Researcher: The target is osmotically inducible protein C from Mycobacteriaceae, or possibly one domain of it: MTELWVERTGVRRYTGRSTRGAEVLIGSEDVEGVFTPGELMKIALAACSGMSSDQPLRRRLGDDYAATIRVSGAADREQERYPLLEEKLEVDLSGLSEQDRERLLIVVERATDQVCTVGRTLKSGTDVRFGVDERS

The starting design is an 80-residue minibinder: YSIRDAAWDLFDLALDSEKSFSDEAWKLFDELIVALFRVLNNGTEEDLDEFERAFERFFERYGSDEAYEKLRRFRALRRQ

Structure prediction before any mutation:
């Protein structure tokens, strides 16, 4: 089972880690070369959408297709949440017939809606529980 | 020609079955998408069983010779 944790590595700086050896640098917006927590949430959403659309895209475009998912959304400072996140998948479909393009877009849209765990979690909300374990 | 190719063939038949889906057809189609992705990503015997059931539910409303024949081919590939 993969374990995940975040270790405080400085003032408003954290490093995320996994038992699989993954690492991500996290910090405030003024720190160069790191992501903020909000940016990581948006990146996770975009990557999940990309992975959710990969099977149908790869089938039609080949294993080496290029794609970029742009993601944006401003925080609502009164509610301390992101009320809207927007994503845009950028991919070249010009090599497909109109019929194949239309079929692919249907599948991509439906698949992303059905299998993107991050997106479905954000759309429905989830329980979050926080506890403190006081160590000596 | 693999079990994954056969799964896509069944899926394409469902996608092309009507020009416009009812809400019920979309619900069943979305279930088929989930089952397909489990086959494509993991492909366990349980995933294959669930994919077959999802396909059968989609076409339960309308039997067709083509759907039956493609499902037969899918099952034959599973036994190899």
């Amino acid at each position: 089972m993969t374990e995940l944790w975040v270790e405080r590595t400085g003032v408003r700086r954290y490093t995320g880690r996994s038992t699989r050896g993954a690492e991500v640098l996290i910090g405030s917006e003024d720190v160069e070369g790191v992501f903020t927590p909000g940016e990581l949430m948006k990146i996770a959403l975009a990557a999940c959408s990309g992975m959710s659309s990969d099977q149908p895209l790869r089938r039609r475009l080949g294993d080496d297709y290029a794609a970029t998912i742009r993601v944006s959304g401003a925080a609502d400072r009164e509610q301390e949440r992101y009320p809207l996140l927007e994503e845009k998948l950028e991919v070249d479909l010009s090599g497909l017939s109109e019929q194949d393009r239309e079929r692919l877009l249907i599948v991509v849209e439906r698949a992303t809606d059905q299998v993107c765990t991050v997106g479905r979690t954000l759309k429905s909300g989830t329980d979050v529980r926080f506890g403190v374990d006081e160590r000596s | 020609y693999s079990i994954r190719d056969a799964a896509w063939d069944l899926f394409d038949l469902a996608l092309d079955s009507e020009k416009s889906f009812s809400d019920e057809a979309w619900k069943l189609f979305d279930e088929l998408i989930v089952a397909l992705f489990r086959v494509l990503n993991n492909g366990t015997e349980e995933d294959l069983d669930e994919f077959e059931r999802a396909f059968e539910r989609f076409f339960e409303r309308y039997g067709s010779d083509e759907a039956y024949e493609k499902l037969r081919r899918f099952r034959a590939l599973r036994r190899q």

What does the site look like?

Modeller: It is a helical surface. The target's Gln55, Pro56, Ile106, Val107, Ala111 and Val115 offer packing surfaces, with Arg59, Arg60, Arg103, Arg110 and Gln114 nearby. From the binder's first helix, Trp8, Phe11 and Leu15 rest on the site, while Asp12 and Asp16 pair with target arginines. The second helix contributes Trp26, Asp30, Ile33, Phe37, Leu40 and Asn41. All structures and effects on binding here are computed, not measured, and reflect how a structure prediction model judges the interface.

Researcher: Each trial mutates the binder and is compared with the template, the best design so far. What does Trp8Leu/Asp16Lys do?

Modeller: It ranks far worse. Trp8 covers the target's Gln55, Pro56 and Arg59, and the smaller leucine no longer reaches Pro56. Lys16 still touches the target's Arg103 and makes a backbone hydrogen bond, but a salt bridge gives way to like charges. Either mutation could be responsible.

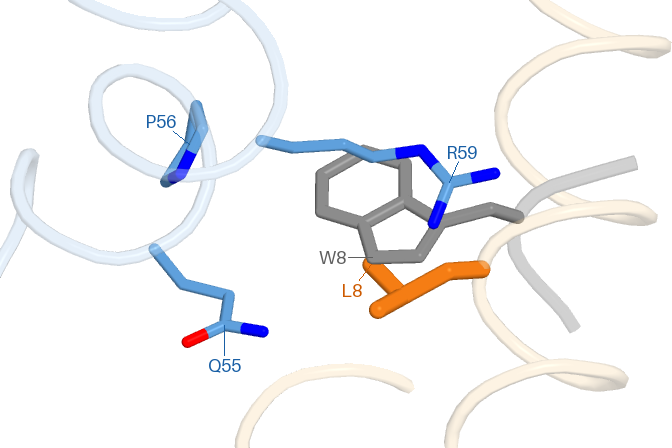
Trp8Leu beside the target's Gln55, Pro56 and Arg59, with the old side chain gray, the new one orange and target residues blue. In every panel, a dashed line is a polar contact in that particular model; some don't hold up in repeat predictions, and the text doesn't count them.

Researcher: What about Phe37Arg?

Modeller: By the model, this is far less likely to bind. Phe37 sits among the target's Gln55, Pro56, Ala111 and Val115, and with arginine the binder cannot be placed reliably. Burying a charge in that largely nonpolar patch is probably costly.

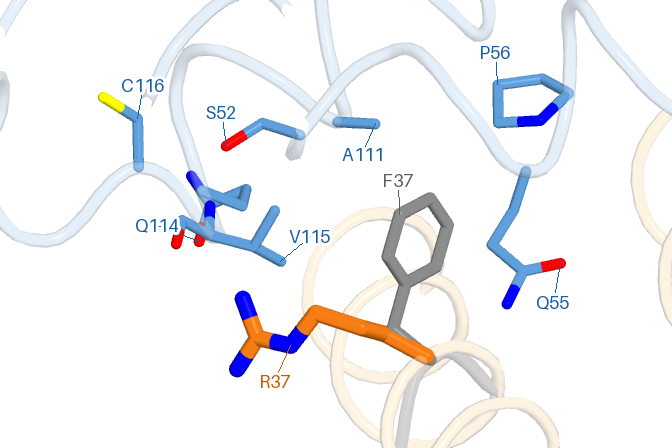
Phe37Arg, laid onto the earlier design's pose, near the target's Gln55, Pro56, Ala111 and Val115.

Researcher: And Leu15Val/Phe58Ala?

Modeller: The pair ranks far worse. Val15 touches the target's Arg103 as leucine does, and position 58, in the third helix, has no lasting target contact in either form. Elsewhere, the binder's Trp8 and Phe37 both leave the target's Gln55. Removing a large ring might loosen the binder's own fold, but the shorter valine could also matter.

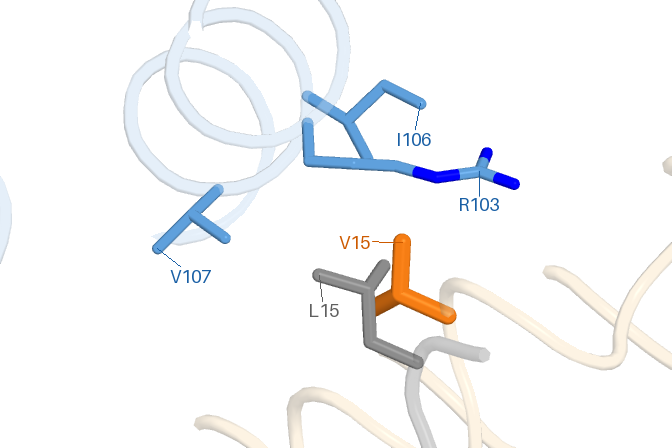
Leu15Val with the target's Arg103, Ile106 and Val107.

Researcher: How does Asn41Ser fare?

Modeller: The ranking is about the same, so the template stays. Asn41 hydrogen-bonds to the target's Gln55, whereas serine only grazes it. That bond appears dispensable.

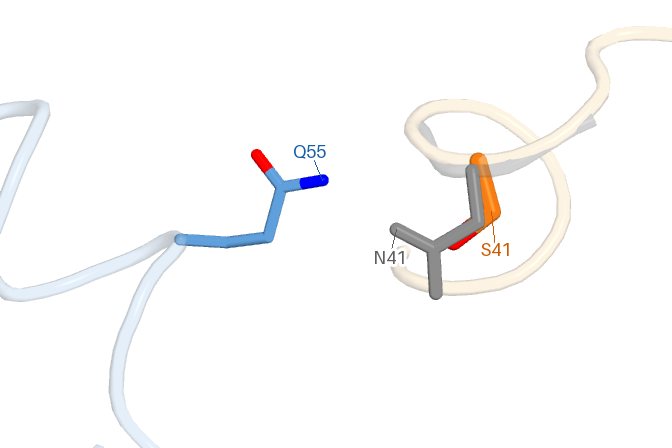
Asn41Ser beside the target's Gln55.

Researcher: What happens with Phe11Tyr/Phe37Leu?

Modeller: The model finds it about as likely to bind, and it is not kept. Tyr11 rests against the target's Val107 just as phenylalanine does. Leu37 gives up the target's Pro56 but holds Gln55, Ala111 and Val115, suggesting that this patch accepts a nonpolar side chain without a ring.

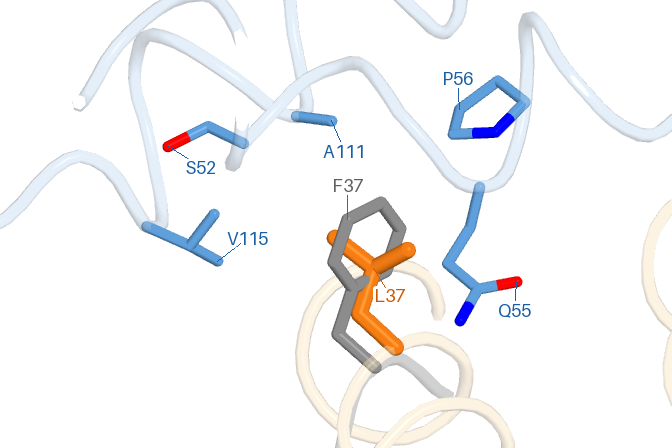
Phe37Leu with the target's Gln55, Pro56, Ala111 and Val115.

Researcher: And Leu15Ile/Ile33Leu?

Modeller: It ranks level with the template, which stays. Ile15 keeps the target's Arg103 and adds Val107, while Leu33 lies against Arg110 and Ala111 as isoleucine does. These swaps preserve size and hydrophobicity, which may be why they are tolerated.

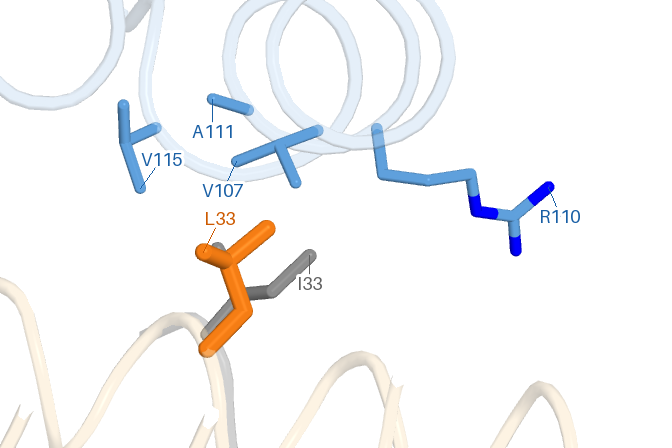
Ile33Leu with the target's Val107, Arg110, Ala111 and Val115.

Researcher: What does Trp8Arg/Asp30Asn do?

Modeller: It ranks far worse, and the model finds no convincing placement. Arg8 would replace a broad ring with a positive charge beside the target's Arg59. Asn30 lacks the charge with which Asp30 pairs with the target's Arg110. Both plausibly clash with the needs of an arginine-rich site, though their effects cannot be separated.

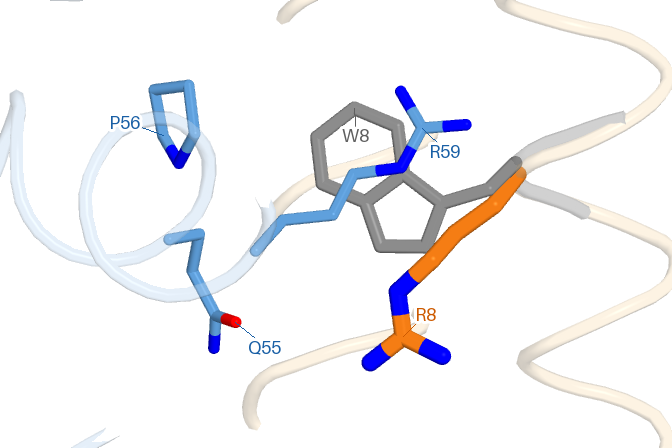
Trp8Arg, laid onto the earlier design's pose, with the target's Gln55, Pro56 and Arg59.

Researcher: How about Phe11Trp/Asn41Leu?

Modeller: This variant is much less likely to bind, by the model. Trp11 still meets the target's Val107, and Leu41 trades the hydrogen bond to Gln55 for packing. The binder's Trp8 and Phe37 both lose Gln55. Since serine at 41 drops that bond at no evident cost, extra bulk at either position is a likelier cause.

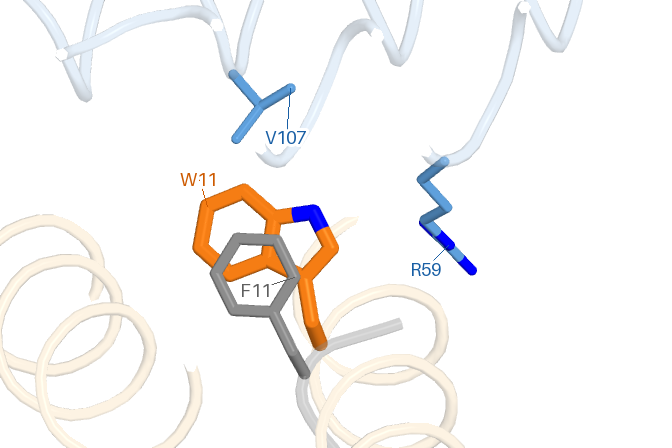
Phe11Trp with the target's Arg59 and Val107.

Researcher: What comes of Asp16Ala?

Modeller: It ranks better and becomes the template. Alanine gives up the salt bridge and only brushes the target's Arg103, while the binder's Glu18 comes to rest on the target's Ile106. Alanine suits a helix better than aspartate and may help the following loop settle. An exposed salt bridge can be worth less than it looks.

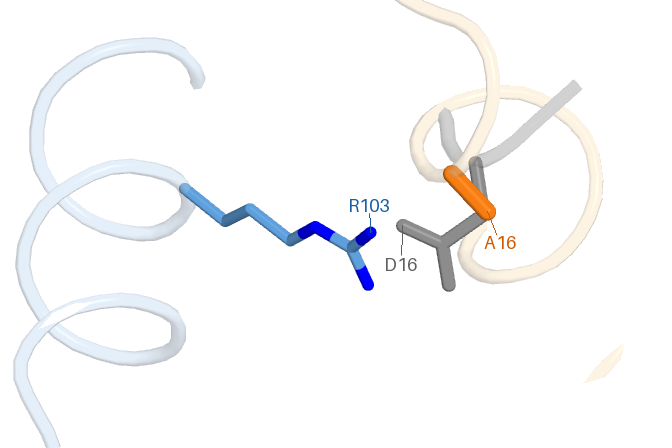
Asp16Ala beside the target's Arg103.

Researcher: And Asp12Ser/Leu40Phe on that template?

Modeller: This ranks worse. Asp12 bridges to the target's Arg59 and Arg60, whereas serine merely skims Arg60. Phe40 adds Arg59 to leucine's contact with the target's Gln55, but the binder's Trp8 and Phe37 lose Gln55. The missing charge, crowding by the ring, or both could explain it.

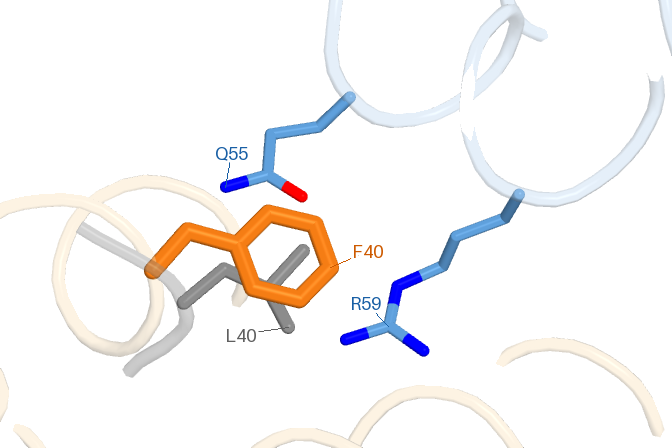
Leu40Phe with the target's Gln55 and Arg59.

Researcher: What does Glu18Tyr/Phe37Tyr do?

Modeller: The model makes it more likely to bind, and both mutations enter the template. In the loop, Tyr18 keeps the target's Ile106, leans on Arg103 and hydrogen-bonds to Glu102. Tyr37 retains phenylalanine's packing and adds a hydrogen bond to the backbone of the target's Ser52. Each tyrosine combines a packing ring with a hydroxyl that finds a partner, though neither can take sole credit.

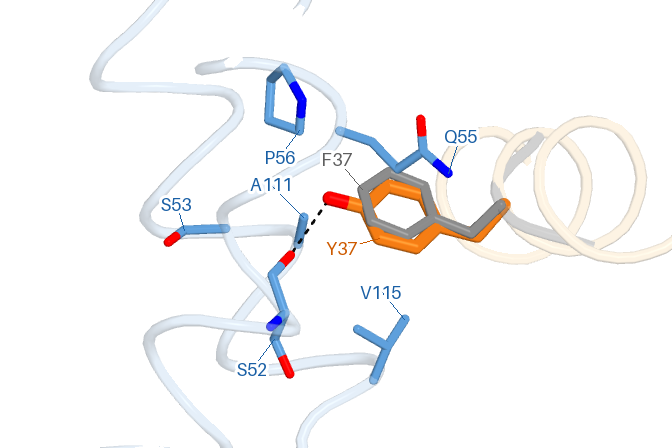
Phe37Tyr with the target's Ser52, Gln55, Pro56, Ala111 and Val115.

Researcher: How does Phe11Leu/Leu13Val fare?

Modeller: It ranks better, and the pair is carried forward. Leu11 keeps the contact with the target's Val107, while position 13 has no persistent target contact before or after. The binder's Leu15 now reaches the target's Ile106, and Asp30 regains a hydrogen bond to Gln114 that is missing in the previous template. A smaller residue at 11 may let the helices seat more closely, but Val13 could contribute indirectly.

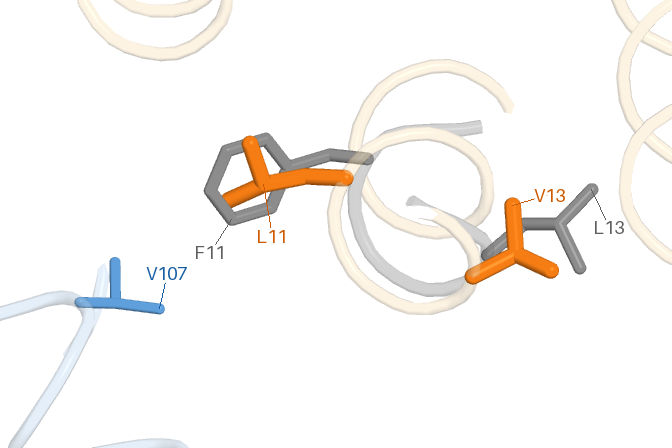
Phe11Leu/Leu13Val with the target's Val107.

Researcher: What about Leu11Val/Asp12Ser?

Modeller: That ranks worse. Valine no longer holds the target's Val107, and serine loses the salt bridges to Arg59 and Arg60. Position 11 may now be too short. Both variants carrying Ser12 fall back, which suggests the acid matters, although each has another mutation.

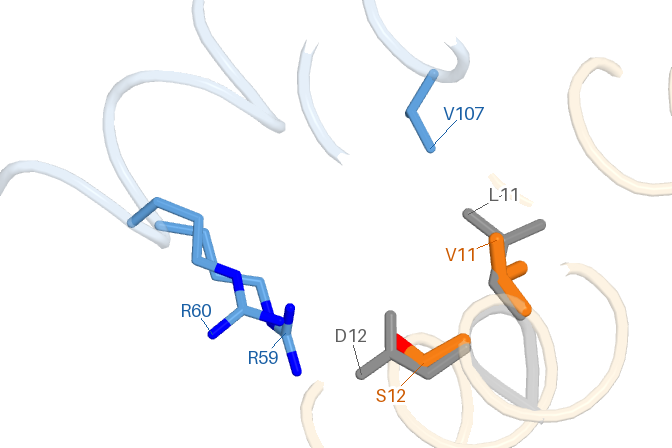
Leu11Val/Asp12Ser with the target's Arg59, Arg60 and Val107.

Researcher: And Asp30Glu?

Modeller: By the model, binding becomes less likely. Glutamate keeps the salt bridge to the target's Arg110 and the hydrogen bond to Gln114, and adds packing against Arg110, so the contacts do not explain the drop. Perhaps the longer, more flexible side chain costs more to hold in place.

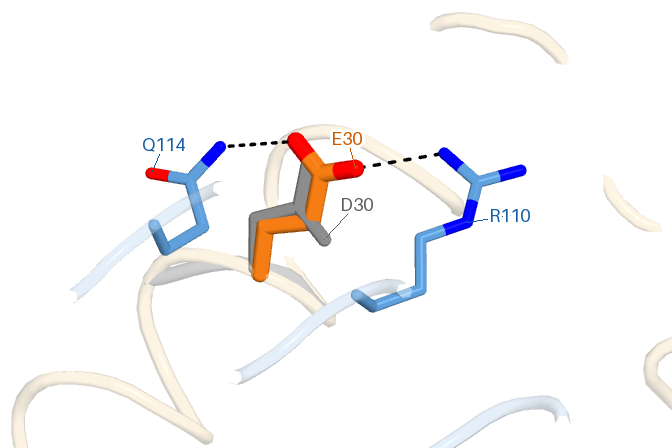
Asp30Glu with the target's Arg110 and Gln114.

Researcher: What happens with Asp12Glu/Asp30Phe?

Modeller: It ranks far worse. Glu12 preserves the bridges to the target's Arg59 and Arg60. Phe30 lies against the target's Arg110 and Gln114 but makes neither the salt bridge nor the hydrogen bond, and the binder's Tyr37 slips off Gln55 and Pro56. Position 30 is the likelier cause, though it is not isolated here.

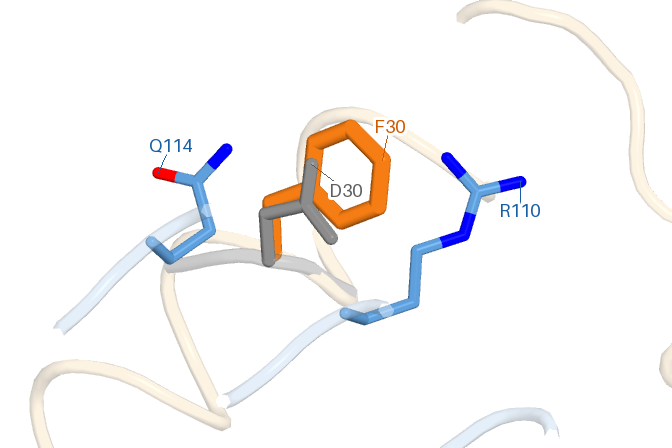
Asp30Phe with the target's Arg110 and Gln114.

Researcher: And Tyr37Phe/Leu40Pro?

Modeller: The pair ranks worse. Phe37 loses the bond to the target's Ser52 along with Gln55 and Pro56, keeping Ala111 and Val115. Pro40 drops leucine's contact with Gln55. Phenylalanine reaches the whole patch in the starting design, so proline may be distorting the helix, on top of any cost of the missing hydroxyl.

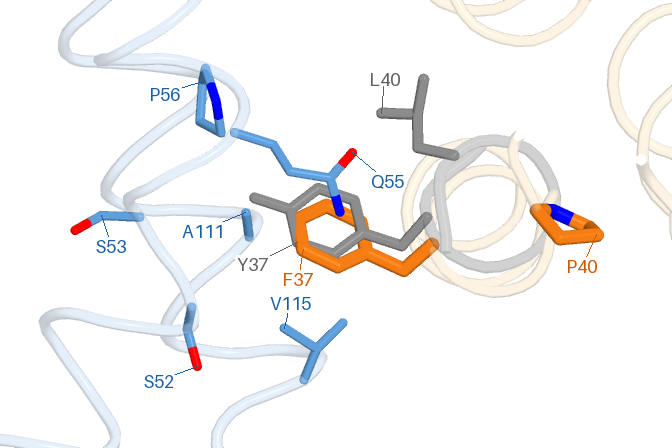
Tyr37Phe/Leu40Pro with the target's Ser52, Gln55, Pro56, Ala111 and Val115.

Researcher: Which design is best overall?

Modeller: The one carrying Phe11Leu/Leu13Val/Asp16Ala/Glu18Tyr/Phe37Tyr. It ranks far better than the start, and its predicted interface is confident. Its sequence is: YSIRDAAWDLLDVALASYKSFSDEAWKLFDELIVALYRVLNNGTEEDLDEFERAFERFFERYGSDEAYEKLRRFRALRRQ

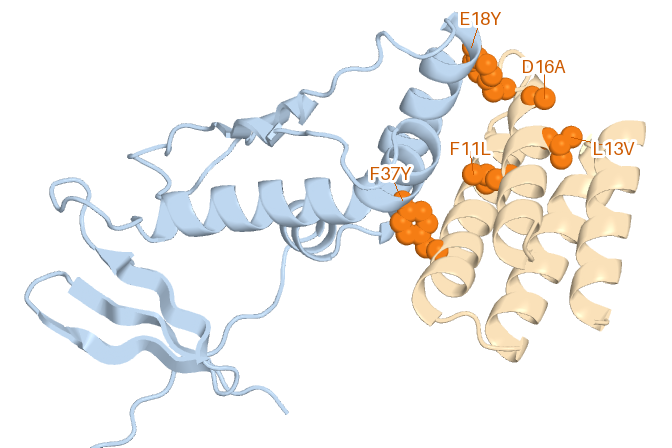
The final complex, with the target pale blue, the binder pale orange and the side chains that differ from the start as orange spheres.

Researcher: What does this target want from a binder?

Modeller: The predictions favor a hydrophobic face with well-placed acids. The binder's Trp8 covers the target's Gln55, Pro56 and Arg59, while Leu11, Leu15, Trp26 and Ile33 line the helix running from Arg103 to Ala111. Tyrosine suits position 37, filling the patch by the target's Val115 and bonding to Ser52, and position 18, reaching Glu102 and Ile106. Aspartate is favored at 30 for the target's Arg110 and Gln114, and an acid probably belongs at 12 for Arg59 and Arg60. Not every arginine needs a partner, since alanine ranks better than aspartate at 16, and serine can replace asparagine at 41.

The predictions argue most directly against arginine at 37 and glutamate at 30. With less certainty, because the mutations come in pairs, they disfavor added positive charge at 8 or 16, uncharged residues at 12 or 30, tryptophan or valine at 11, proline at 40, and shrinking Trp8 or Phe58.